A minibinder against a HutD-family protein from Pseudoclavibacter

The surface this binder covers on its target, a HutD-family protein from Pseudoclavibacter, consists of β-strands bearing both nonpolar and charged side chains, bordered by a loop rich in aspartate and glutamate. The binder has 63 residues and approaches mainly with its first strand and a helix. All structures here are models, and the effects on binding are computed estimates that no experiment has tested.

Target: MKIVTPQSLPRERLGTDLRSGSVHEIWRDPDDEVDPRWSLSLVDVKRNVKSLHRPEGTVDHWLGISGPQLRLVDGTRQEKVRADHQIVVESTTPLLLLRSSIGRAKSTRLLRVTRKSEMQPIILGRVFVSDPVEFDTDVRAIYLISGRLRVADTDLAEGEAAIFDDTVPPVMHSDGAFVATMAIPCVEVPQGS

Starting binder: MIRIYLPDVRLTSLRNALRGRGGSRRVQAYVYLSPDVSPEDRRVILRFVRRQARRFERALRRR

A model of the two together, with the target as the first chain:
């Protein structure tokens, strides 16, 4: 298990304008490759992004974490970002990220996964934890949105992530926490056996 | 084109209302899937959500 504090990681540009926001990559797999199978990032949007380019052969999964309402626009289609379900973007048409707030409003915070198109679906979700819980072995990462969470013997701080690269998610304890989860389901292919 | 693929795993427990009573413990999963989700992806997502919900329920019963 690896603990990641995104705010302590190098800040990357969101789009072409540093003032539009920031990206902190939480994890990539494989973690030593320039072109990974998937990457998980924390994205903070401060201003509208007119053109966010996406590589061909990839799929994005976006989940709202906090802050003002934001819309993802792909050509003529648009969806509001929500915390209770992900938005999946398969088109390579440049994305517009449009905030409903203008001026000095807080950033809109999101989780973003970019994965190769040939991968199985990734599931971003949100769980409220108020008792000891065991996440499914397919859960590869969590992010503590709010509240208190102990992951095994480690207290996770709000805004930190835990990565279960080659390990099973340990038992977790909380008296109330919202936790974002990233799962990569094992694909069971029913071949003639 | 944007394909709206919105698997919502909102595992809502009624335990906040039932905590400390020893009554039924329940995990609720809320799933929203876009009509454009392939049948294969739908199966994978629902299988995961159900398995995760059952795992939470088992953990609660051990308490």
């Amino acid at each position: 298990m690896k603990i990641v504090t995104p705010q302590s990681l190098p800040r990357e540009r969101l789009g072409t304008d540093l003032r539009s926001g920031s990206v902190h990559e939480i994890w990539r797999d494989p973690d030593d490759e320039v072109d990974p199978r998937w990457s998980l990032s924390l994205v903070d949007v401060k201003r509208n992004v007119k053109s966010l380019h996406r590589p061909e052969g990839t799929v994005d999964h976006w989940l709202g974490i906090s802050g003002p309402q934001l819309r993802l626009v792909d050509g003529t289609r648009q969806e509001k970002v929500r915390a209770d379900h992900q938005i999946v973007v398969e088109s390579t048409t440049p994305l517009l990220l449009l905030r409903s707030s203008i001026g000095r409003a807080k950033s809109t915070r999101l989780l973003r996964v970019t994965r190769k198109s040939e991968m199985q679906p990734i599931i971003l979700g949100r769980v409220f934890v108020s008792d000891p819980v065991e996440f499914d072995t397919d859960v590869r990462a969590i992010y503590l949105i709010s509240g208190r969470l102990r992951v095994a013997d480690t207290d996770l701080a709000e805004g930190e992530a835990a990565i279960f690269d080659d390990t099973v998610p340990p038992v977790m304890h909380s008296d109330g926490a919202f936790v974002a989860t990233m799962a990569i389901p094992c694909v069971e292919v029913p071949q003639g056996s | 084109m944007i394909r709206i693929y919105l698997p919502d795993v909102r595992l809502t427990s009624l335990r906040n209302a039932l905590r400390g009573r020893g009554g039924s413990r329940r995990v609720q999963a809320y799933v929203y899937l876009s009509p454009d989700v392939s049948p294969e992806d739908r199966r994978v997502i629902l299988r995961f959500v159900r398995r995760q919900a059952r795992r939470f329920e088992r953990a609660l019963r051990r308490r």

Each mutant is made from the running best, initially the starting binder, and compared with it. All changes are in the binder.

Mutant 1. Following p.Leu11His + p.Phe48His, predicted affinity for the target decreases relative to the running best. In the binder's strand, Leu11 rests on target Val127, whereas His11 finds no steady partner. In the helix, Phe48 spans target Ile123, Asp136, Asp138, Val139 and Ala183; the smaller, more polar histidine keeps only Ile123 and Ala183. The binder also shifts. Reduced nonpolar contact is a plausible cause, but the two changes cannot be judged separately.

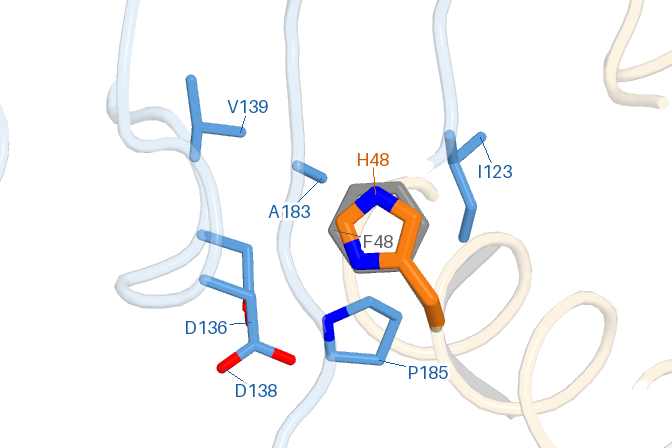
The p.Phe48His change, with the old side chain in gray, the new one in orange and target residues, including Ile123, Val139 and Ala183, in blue. These views use one predicted model apiece and draw its polar contacts as dashes; only those that persist from model to model count as bonds in the text.

Mutant 2. Set against the running best, p.Ile4Arg is predicted to bind far more weakly. Ile4, in the strand, lies against target Glu79. Arginine might seem a natural partner for that acid, but it settles on target His85 and Ile87, close to Arg82. Repulsion between the two arginines may outweigh the new contacts that binder Ile2 makes with target Leu72 and Val89.

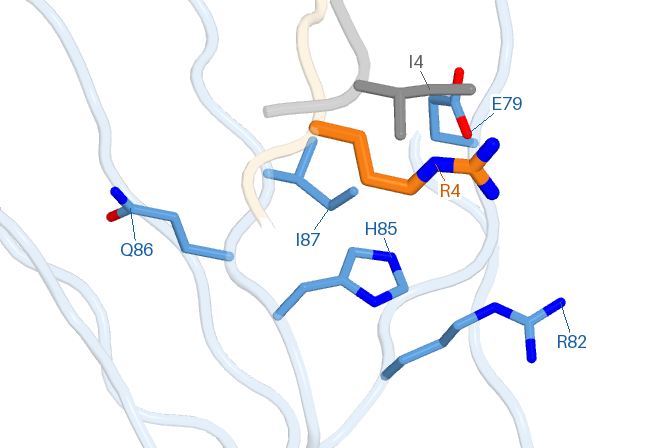
The p.Ile4Arg change near target Glu79, Arg82, His85 and Ile87, with the old binder laid onto the new pose.

Mutant 3. In the models, p.Tyr5Val seems to hurt binding. Tyr5 reaches from the strand to target Val88, while the short valine holds no lasting contact. The binder moves, and its Arg55 and Arg63 lose their packing on target Asp136 and Pro132. Valine generally suits a β-strand, so the likelier shortcoming is its reach.

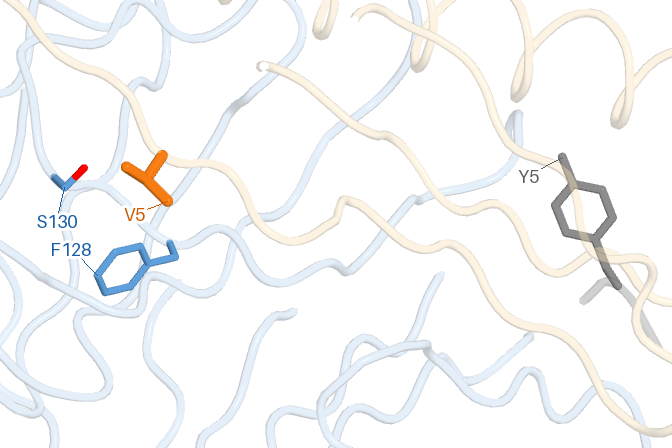
The p.Tyr5Val change with target Phe128 and Ser130, the old binder laid onto the new pose.

Mutant 4. The sequence containing p.Ile4Pro + p.Gln52Arg is predicted to bind far more loosely, and no reliable complex emerges. In the running best, Ile4 touches target Glu79, and helix residue Gln52 hydrogen-bonds to the backbone of target Glu134 and Asp136. Proline removes a backbone NH from the strand, and arginine cannot reproduce the geometry of glutamine's amide. Either could be responsible.

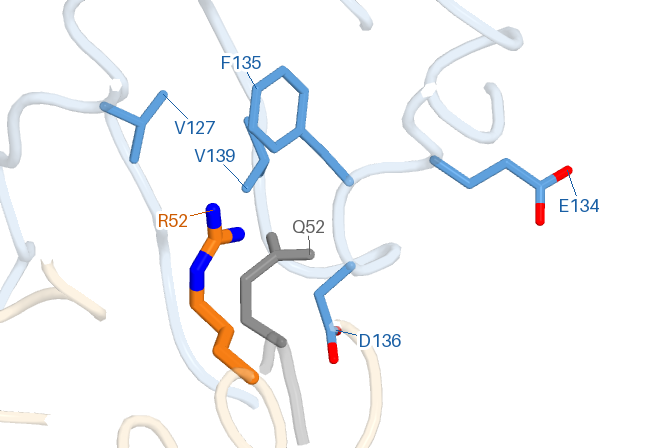
The p.Gln52Arg change beside target Glu134, Phe135 and Asp136.

Mutant 5. If p.Tyr5Val + p.Leu11His goes ahead, the running best is expected to remain the better binder. In a displaced pose, Val5 meets target Asp84 in place of the Val88 that tyrosine covers, and His11 fails to replace leucine's contact with target Val127. Since p.Tyr5Val is unfavorable alone, this result says little about the histidine.

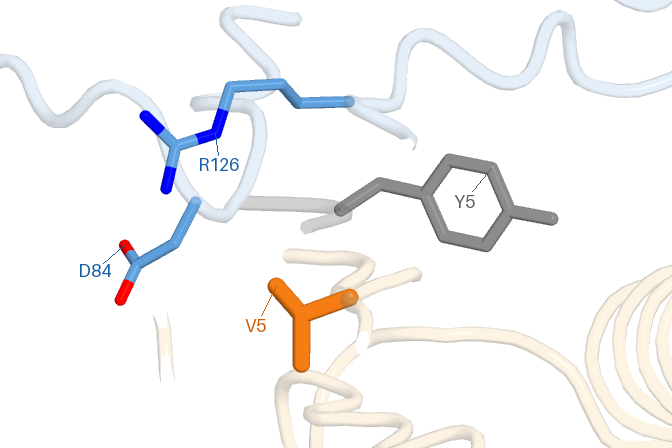
The p.Tyr5Val change near target Asp84 and Arg126, with the old binder laid onto the new pose.

Mutant 6. With p.Val9Ala, predicted affinity falls sharply, and the binder can no longer be placed with confidence. Val9 only grazes target Arg126 and Val127, so its contacts do not explain a loss of this size. One possibility is that β-branched valine helps keep the strand extended, which alanine does less well.

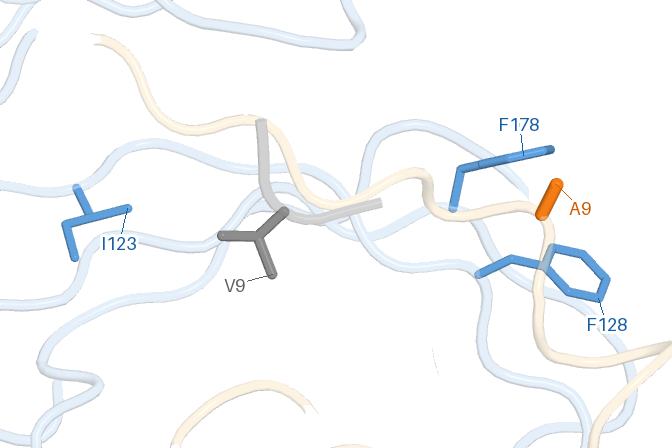
The p.Val9Ala change with target Ile123, Phe128 and Phe178, the mutant laid onto the earlier design's pose.

Mutant 7. Compared with the running best, p.Tyr5Trp is about equivalent in predicted binding. The binder repositions, and the indole exchanges target Val88 for Asp84, Val127, Phe128 and Phe178, while its backbone hydrogen-bonds with that of Arg126. A large aromatic residue appears acceptable here, although the broader contact brings no clear advantage. Tyr5 stays.

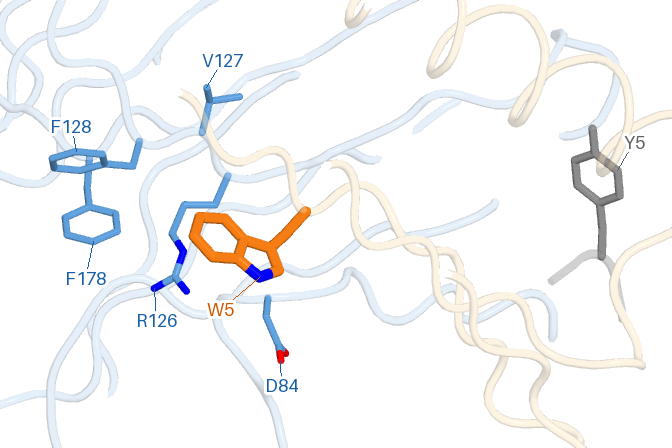
The p.Tyr5Trp change among target Asp84, Arg126, Val127, Phe128 and Phe178, with the old binder laid onto the new pose.

Mutant 8. The pair p.Tyr5Gln + p.Ile45Val seems to hurt modeled binding severely, leaving no dependable pose. Glutamine replaces the ring that lies on target Val88, and valine shortens the helix side chain that lies on target Ile123. Both reduce the nonpolar surface on offer, but their shares in the loss are unknown.

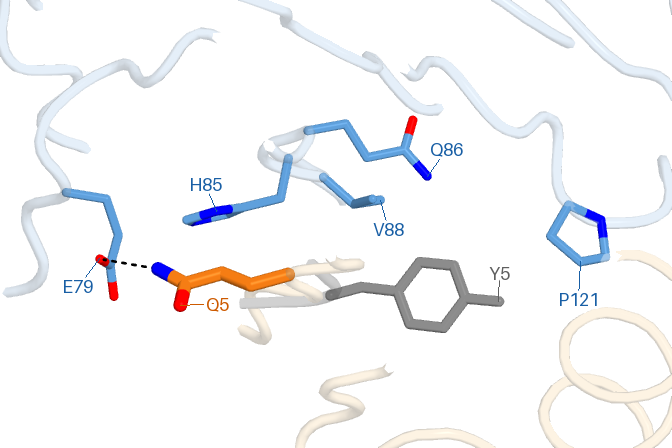
The p.Tyr5Gln change near target His85, Gln86 and Val88.

Mutant 9. The binder carrying p.Phe56Asn is predicted to hold the target far more loosely. Phe56 projects from the helix onto target Val127, Val133, Glu134 and Phe135, a largely hydrophobic patch. With asparagine, no convincing arrangement is found. A small polar amide presumably cannot cover this patch, and it is also a poorer helix former.

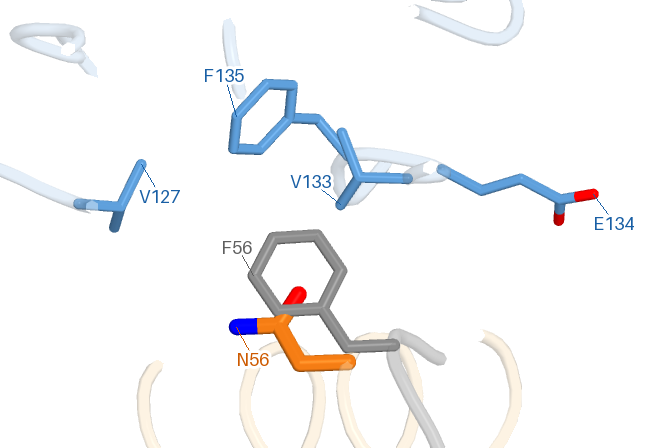
The p.Phe56Asn change facing target Val127, Val133, Glu134 and Phe135.

Mutant 10. Should p.Arg10Met be adopted, the running best is predicted to be the better binder by a wide margin. Arg10, in the strand, has no persistent target contact, yet with methionine the placement of the binder becomes uncertain. The contacts offer no explanation; the positive charge may help at longer range against this acidic surface.

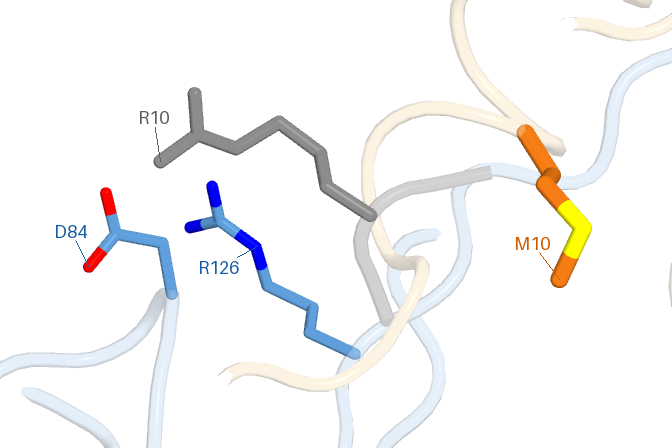
The p.Arg10Met change near target Asp84 and Arg126, with the mutant laid onto the earlier design's pose.

Mutant 11. Computed affinity decreases with p.Arg55Asn. The long arginine extends from the helix along target Glu134, Phe135 and Asp136, bringing positive charge to the acidic loop. Asparagine offers just a hydrogen bond to Asp136, and the binder shifts, bringing its Arg47 against target Glu188. These gains apparently do not make up for the lost length and charge.

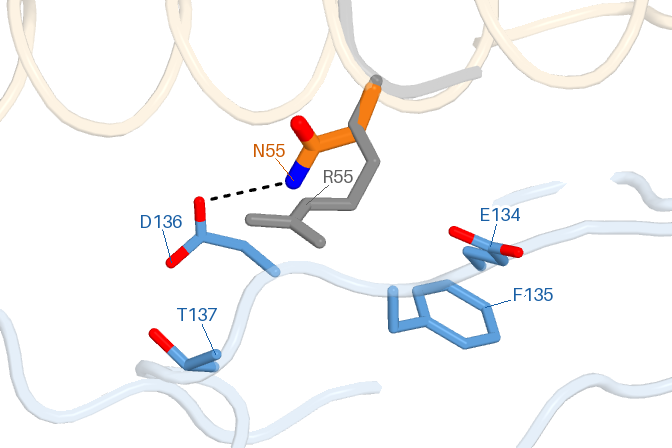
The p.Arg55Asn change alongside target Glu134, Phe135 and Asp136.

Mutant 12. Relative to the running best, p.Arg15Thr + p.Phe48Ile is far weaker in prediction, with no trustworthy pose. Arg15, in the strand, has no regular partner, while Phe48 covers the target patch around Ile123, Val139 and Ala183. Isoleucine keeps the hydrophobic character but lacks the flat ring, and threonine removes a positive charge. Either or both may matter.

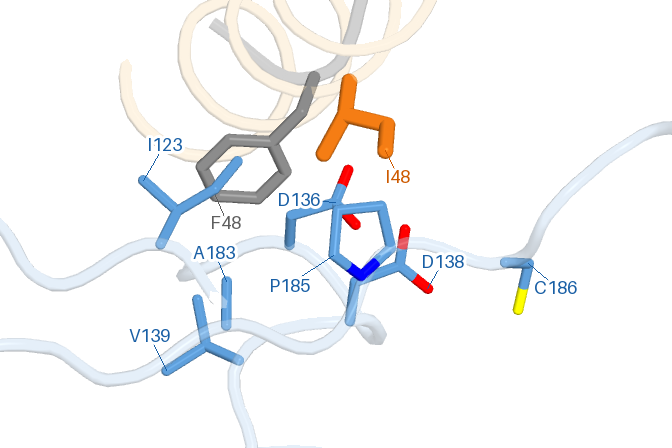
The p.Phe48Ile change near target Ile123, Val139 and Ala183, with the mutant laid onto the earlier design's pose.

Mutant 13. Taken together, p.Arg15Lys + p.Ala59Arg seem not to matter for predicted binding. Lysine keeps the charge at position 15 and, like arginine, makes no stable contact. In the helix, Ala59 only brushes target Pro132 and Glu134; Arg59, in an altered pose, reaches target Val171 and forms a salt bridge with Glu134. That acid already pairs with binder Arg62 in the running best, which may limit the benefit. Neither change is kept.

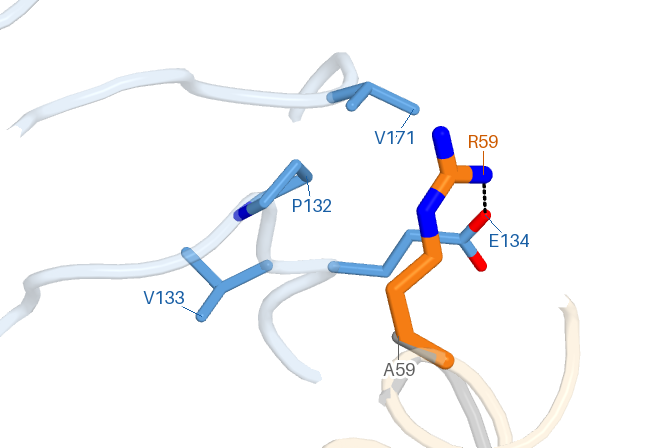
The p.Ala59Arg change with target Pro132, Glu134 and Val171.

Mutant 14. The sequence containing p.Arg19Leu is expected to bind with essentially unchanged tightness. Neither side chain at this strand position engages the target consistently, although the pose moves. Unlike Arg10, this arginine appears dispensable, so a lack of contacts is by itself a poor guide to tolerance. Arg19 remains.

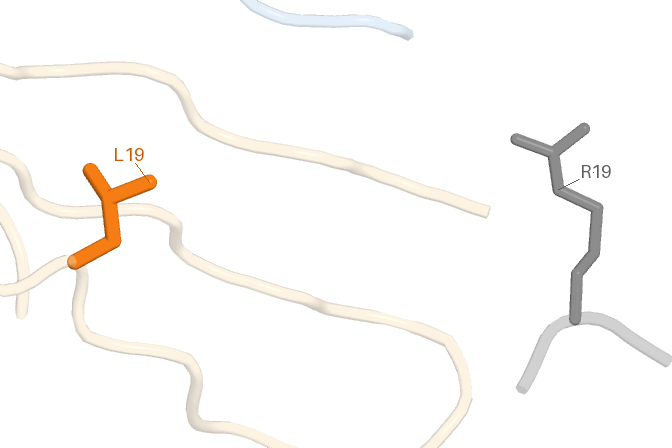
The p.Arg19Leu change, with the old binder laid onto the new pose and no target residue close enough to draw.

Mutant 15. If p.Pro7Val goes ahead, the running best is predicted to be outperformed. Pro7 rests on target Ile123 but has no backbone NH to offer a neighboring strand. Val7 pairs backbone to backbone with target Gln86, also hydrogen-bonds to its side chain, and packs against Gln86 and Val88. As the binder resettles, its Arg3 pairs with the backbone of target Glu90, and its Ile2 and Ile4 meet Ser91 and Arg77, while its Leu60 leaves Asp131. Better strand pairing probably explains the gain. This mutant becomes the running best.

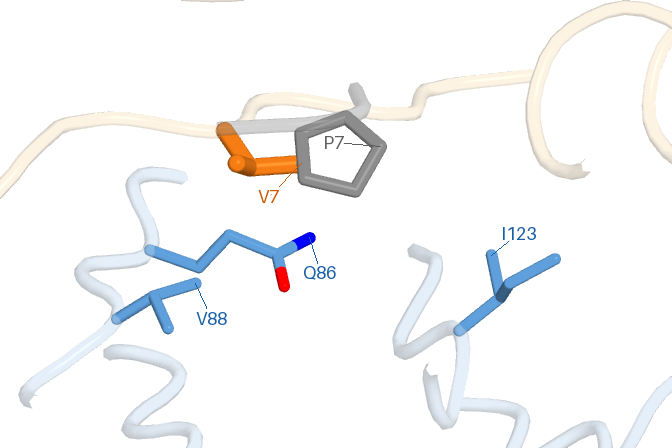
The p.Pro7Val change with target Gln86, Val88 and Ile123.

Mutant 16. Following p.Ser13Arg + p.Phe48His, predicted affinity decreases from that of the new running best. Ser13 shares backbone hydrogen bonds with target Phe128 and Ser130, and Arg13 keeps none of them. His48 again retains only target Ile123 and Ala183. The binder shifts, with its Ile2 and Arg3 releasing target Ser91 and Glu90. Disturbed strand pairing is a reasonable inference, though neither change is isolated.

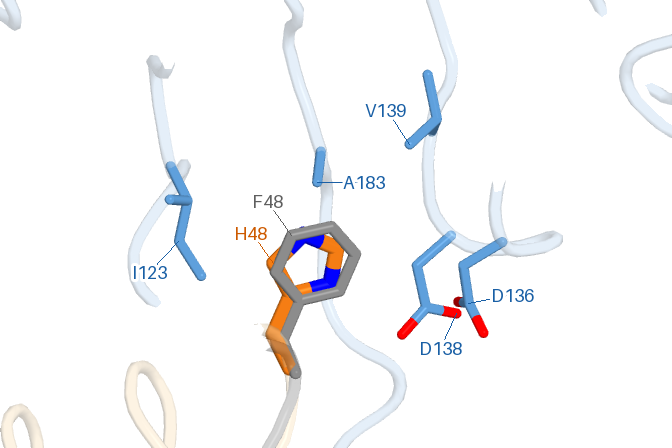
The p.Phe48His change with target Ile123, Asp136, Asp138, Val139 and Ala183.

Mutant 17. Against the running best, p.Ile2Ser + p.Phe48His is stronger in predicted binding. In the binder's N-terminal loop, Ile2 packs on target Ser91, whereas the small, polar Ser2 hydrogen-bonds to target Asp74. Binder Arg10 also no longer sits close to the like charge of target Arg126. His48 shows the same reduced footprint as in mutants 1 and 16, so that footprint is evidently compatible with a gain. Neither change can be credited alone, and both enter the running best.

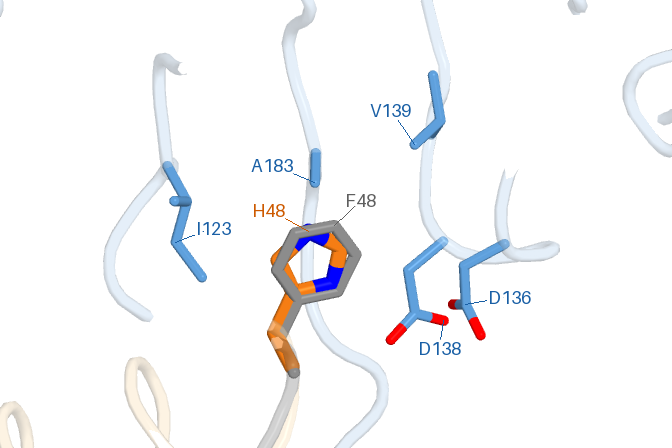
The p.Phe48His change beside target Ile123, Val139 and Ala183.

Mutant 18. The combination p.Asp8Glu + p.Leu11His seems to hurt predicted binding greatly. Asp8 lies on target His85 and hydrogen-bonds to the backbone of Gln86; the longer Glu8 only skims Asp84 and His85. Leu11 pairs with the backbone of target Arg126 and Phe128, whereas His11 merely touches Val127. Binder Val7 also loses a hydrogen bond to target Gln86, and Val9 and Gln52 lose packing on Gly125 and Asp136. The strand appears to loosen, through either change or both.

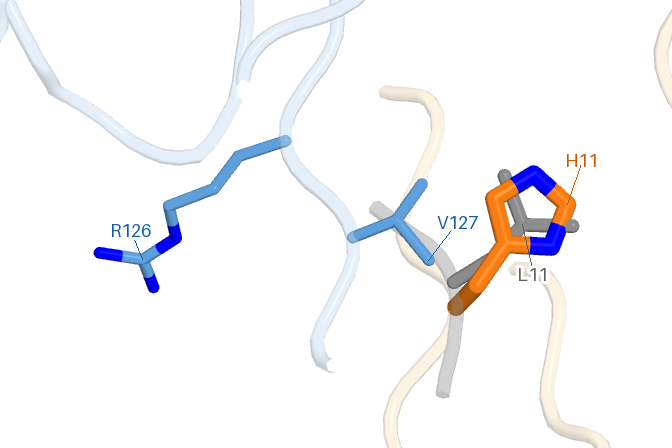
The p.Leu11His change next to target Arg126 and Val127.

The best design overall is mutant 17, which carries p.Ile2Ser + p.Pro7Val + p.Phe48His. It is predicted to bind far better than the starting binder, with a confidently modeled interface.

Final binder: MSRIYLVDVRLTSLRNALRGRGGSRRVQAYVYLSPDVSPEDRRVILRHVRRQARRFERALRRR

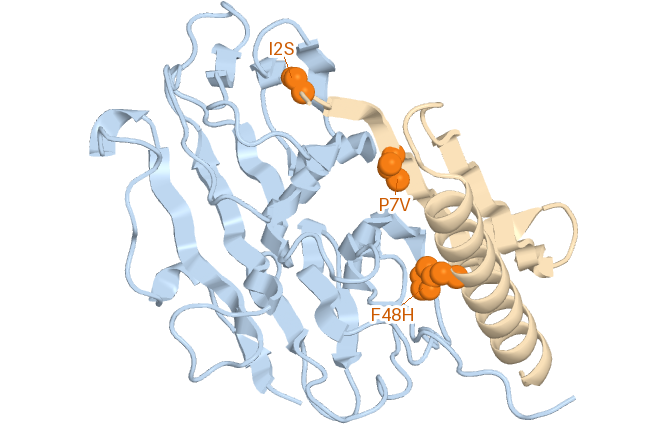
The whole final complex, with the target in pale blue, the binder in pale orange and the side chains that differ from the start as orange spheres.

For this target, the predictions favor a binder strand that pairs through its backbone, with positions 3, 5 and 7 along target Glu90, Val88 and Gln86, and positions 9, 11 and 13 along target Arg126, Phe128 and Ser130. Valine suits binder positions 7 and 9, isoleucine position 4 and a large aromatic ring position 5. Arginine is preferred to methionine at position 10, and in the final model it forms a salt bridge with target Asp84. Ser2, Asp8, Leu11 and Ser13 belong to the favored strand, although none is tested alone.

On the binder's helix, the models favor phenylalanine at position 56, over target Val127 and Phe135, and a long basic side chain at 55, along the acidic loop. Binder Arg51 and Arg62 add salt bridges to that loop, Gln52 hydrogen-bonds to its backbone, and Ile45 and a ring at position 48 cover target Ile123.

The predictions argue against proline within the pairing strand, arginine at binder position 4, short side chains at 5 and 9, and asparagine at 55 or 56. Histidine at 11 appears only in weaker combinations. Neither a larger ring at position 5 nor an added salt bridge at 59 comes with a predicted gain, whereas the one single change that does improves backbone pairing with the target.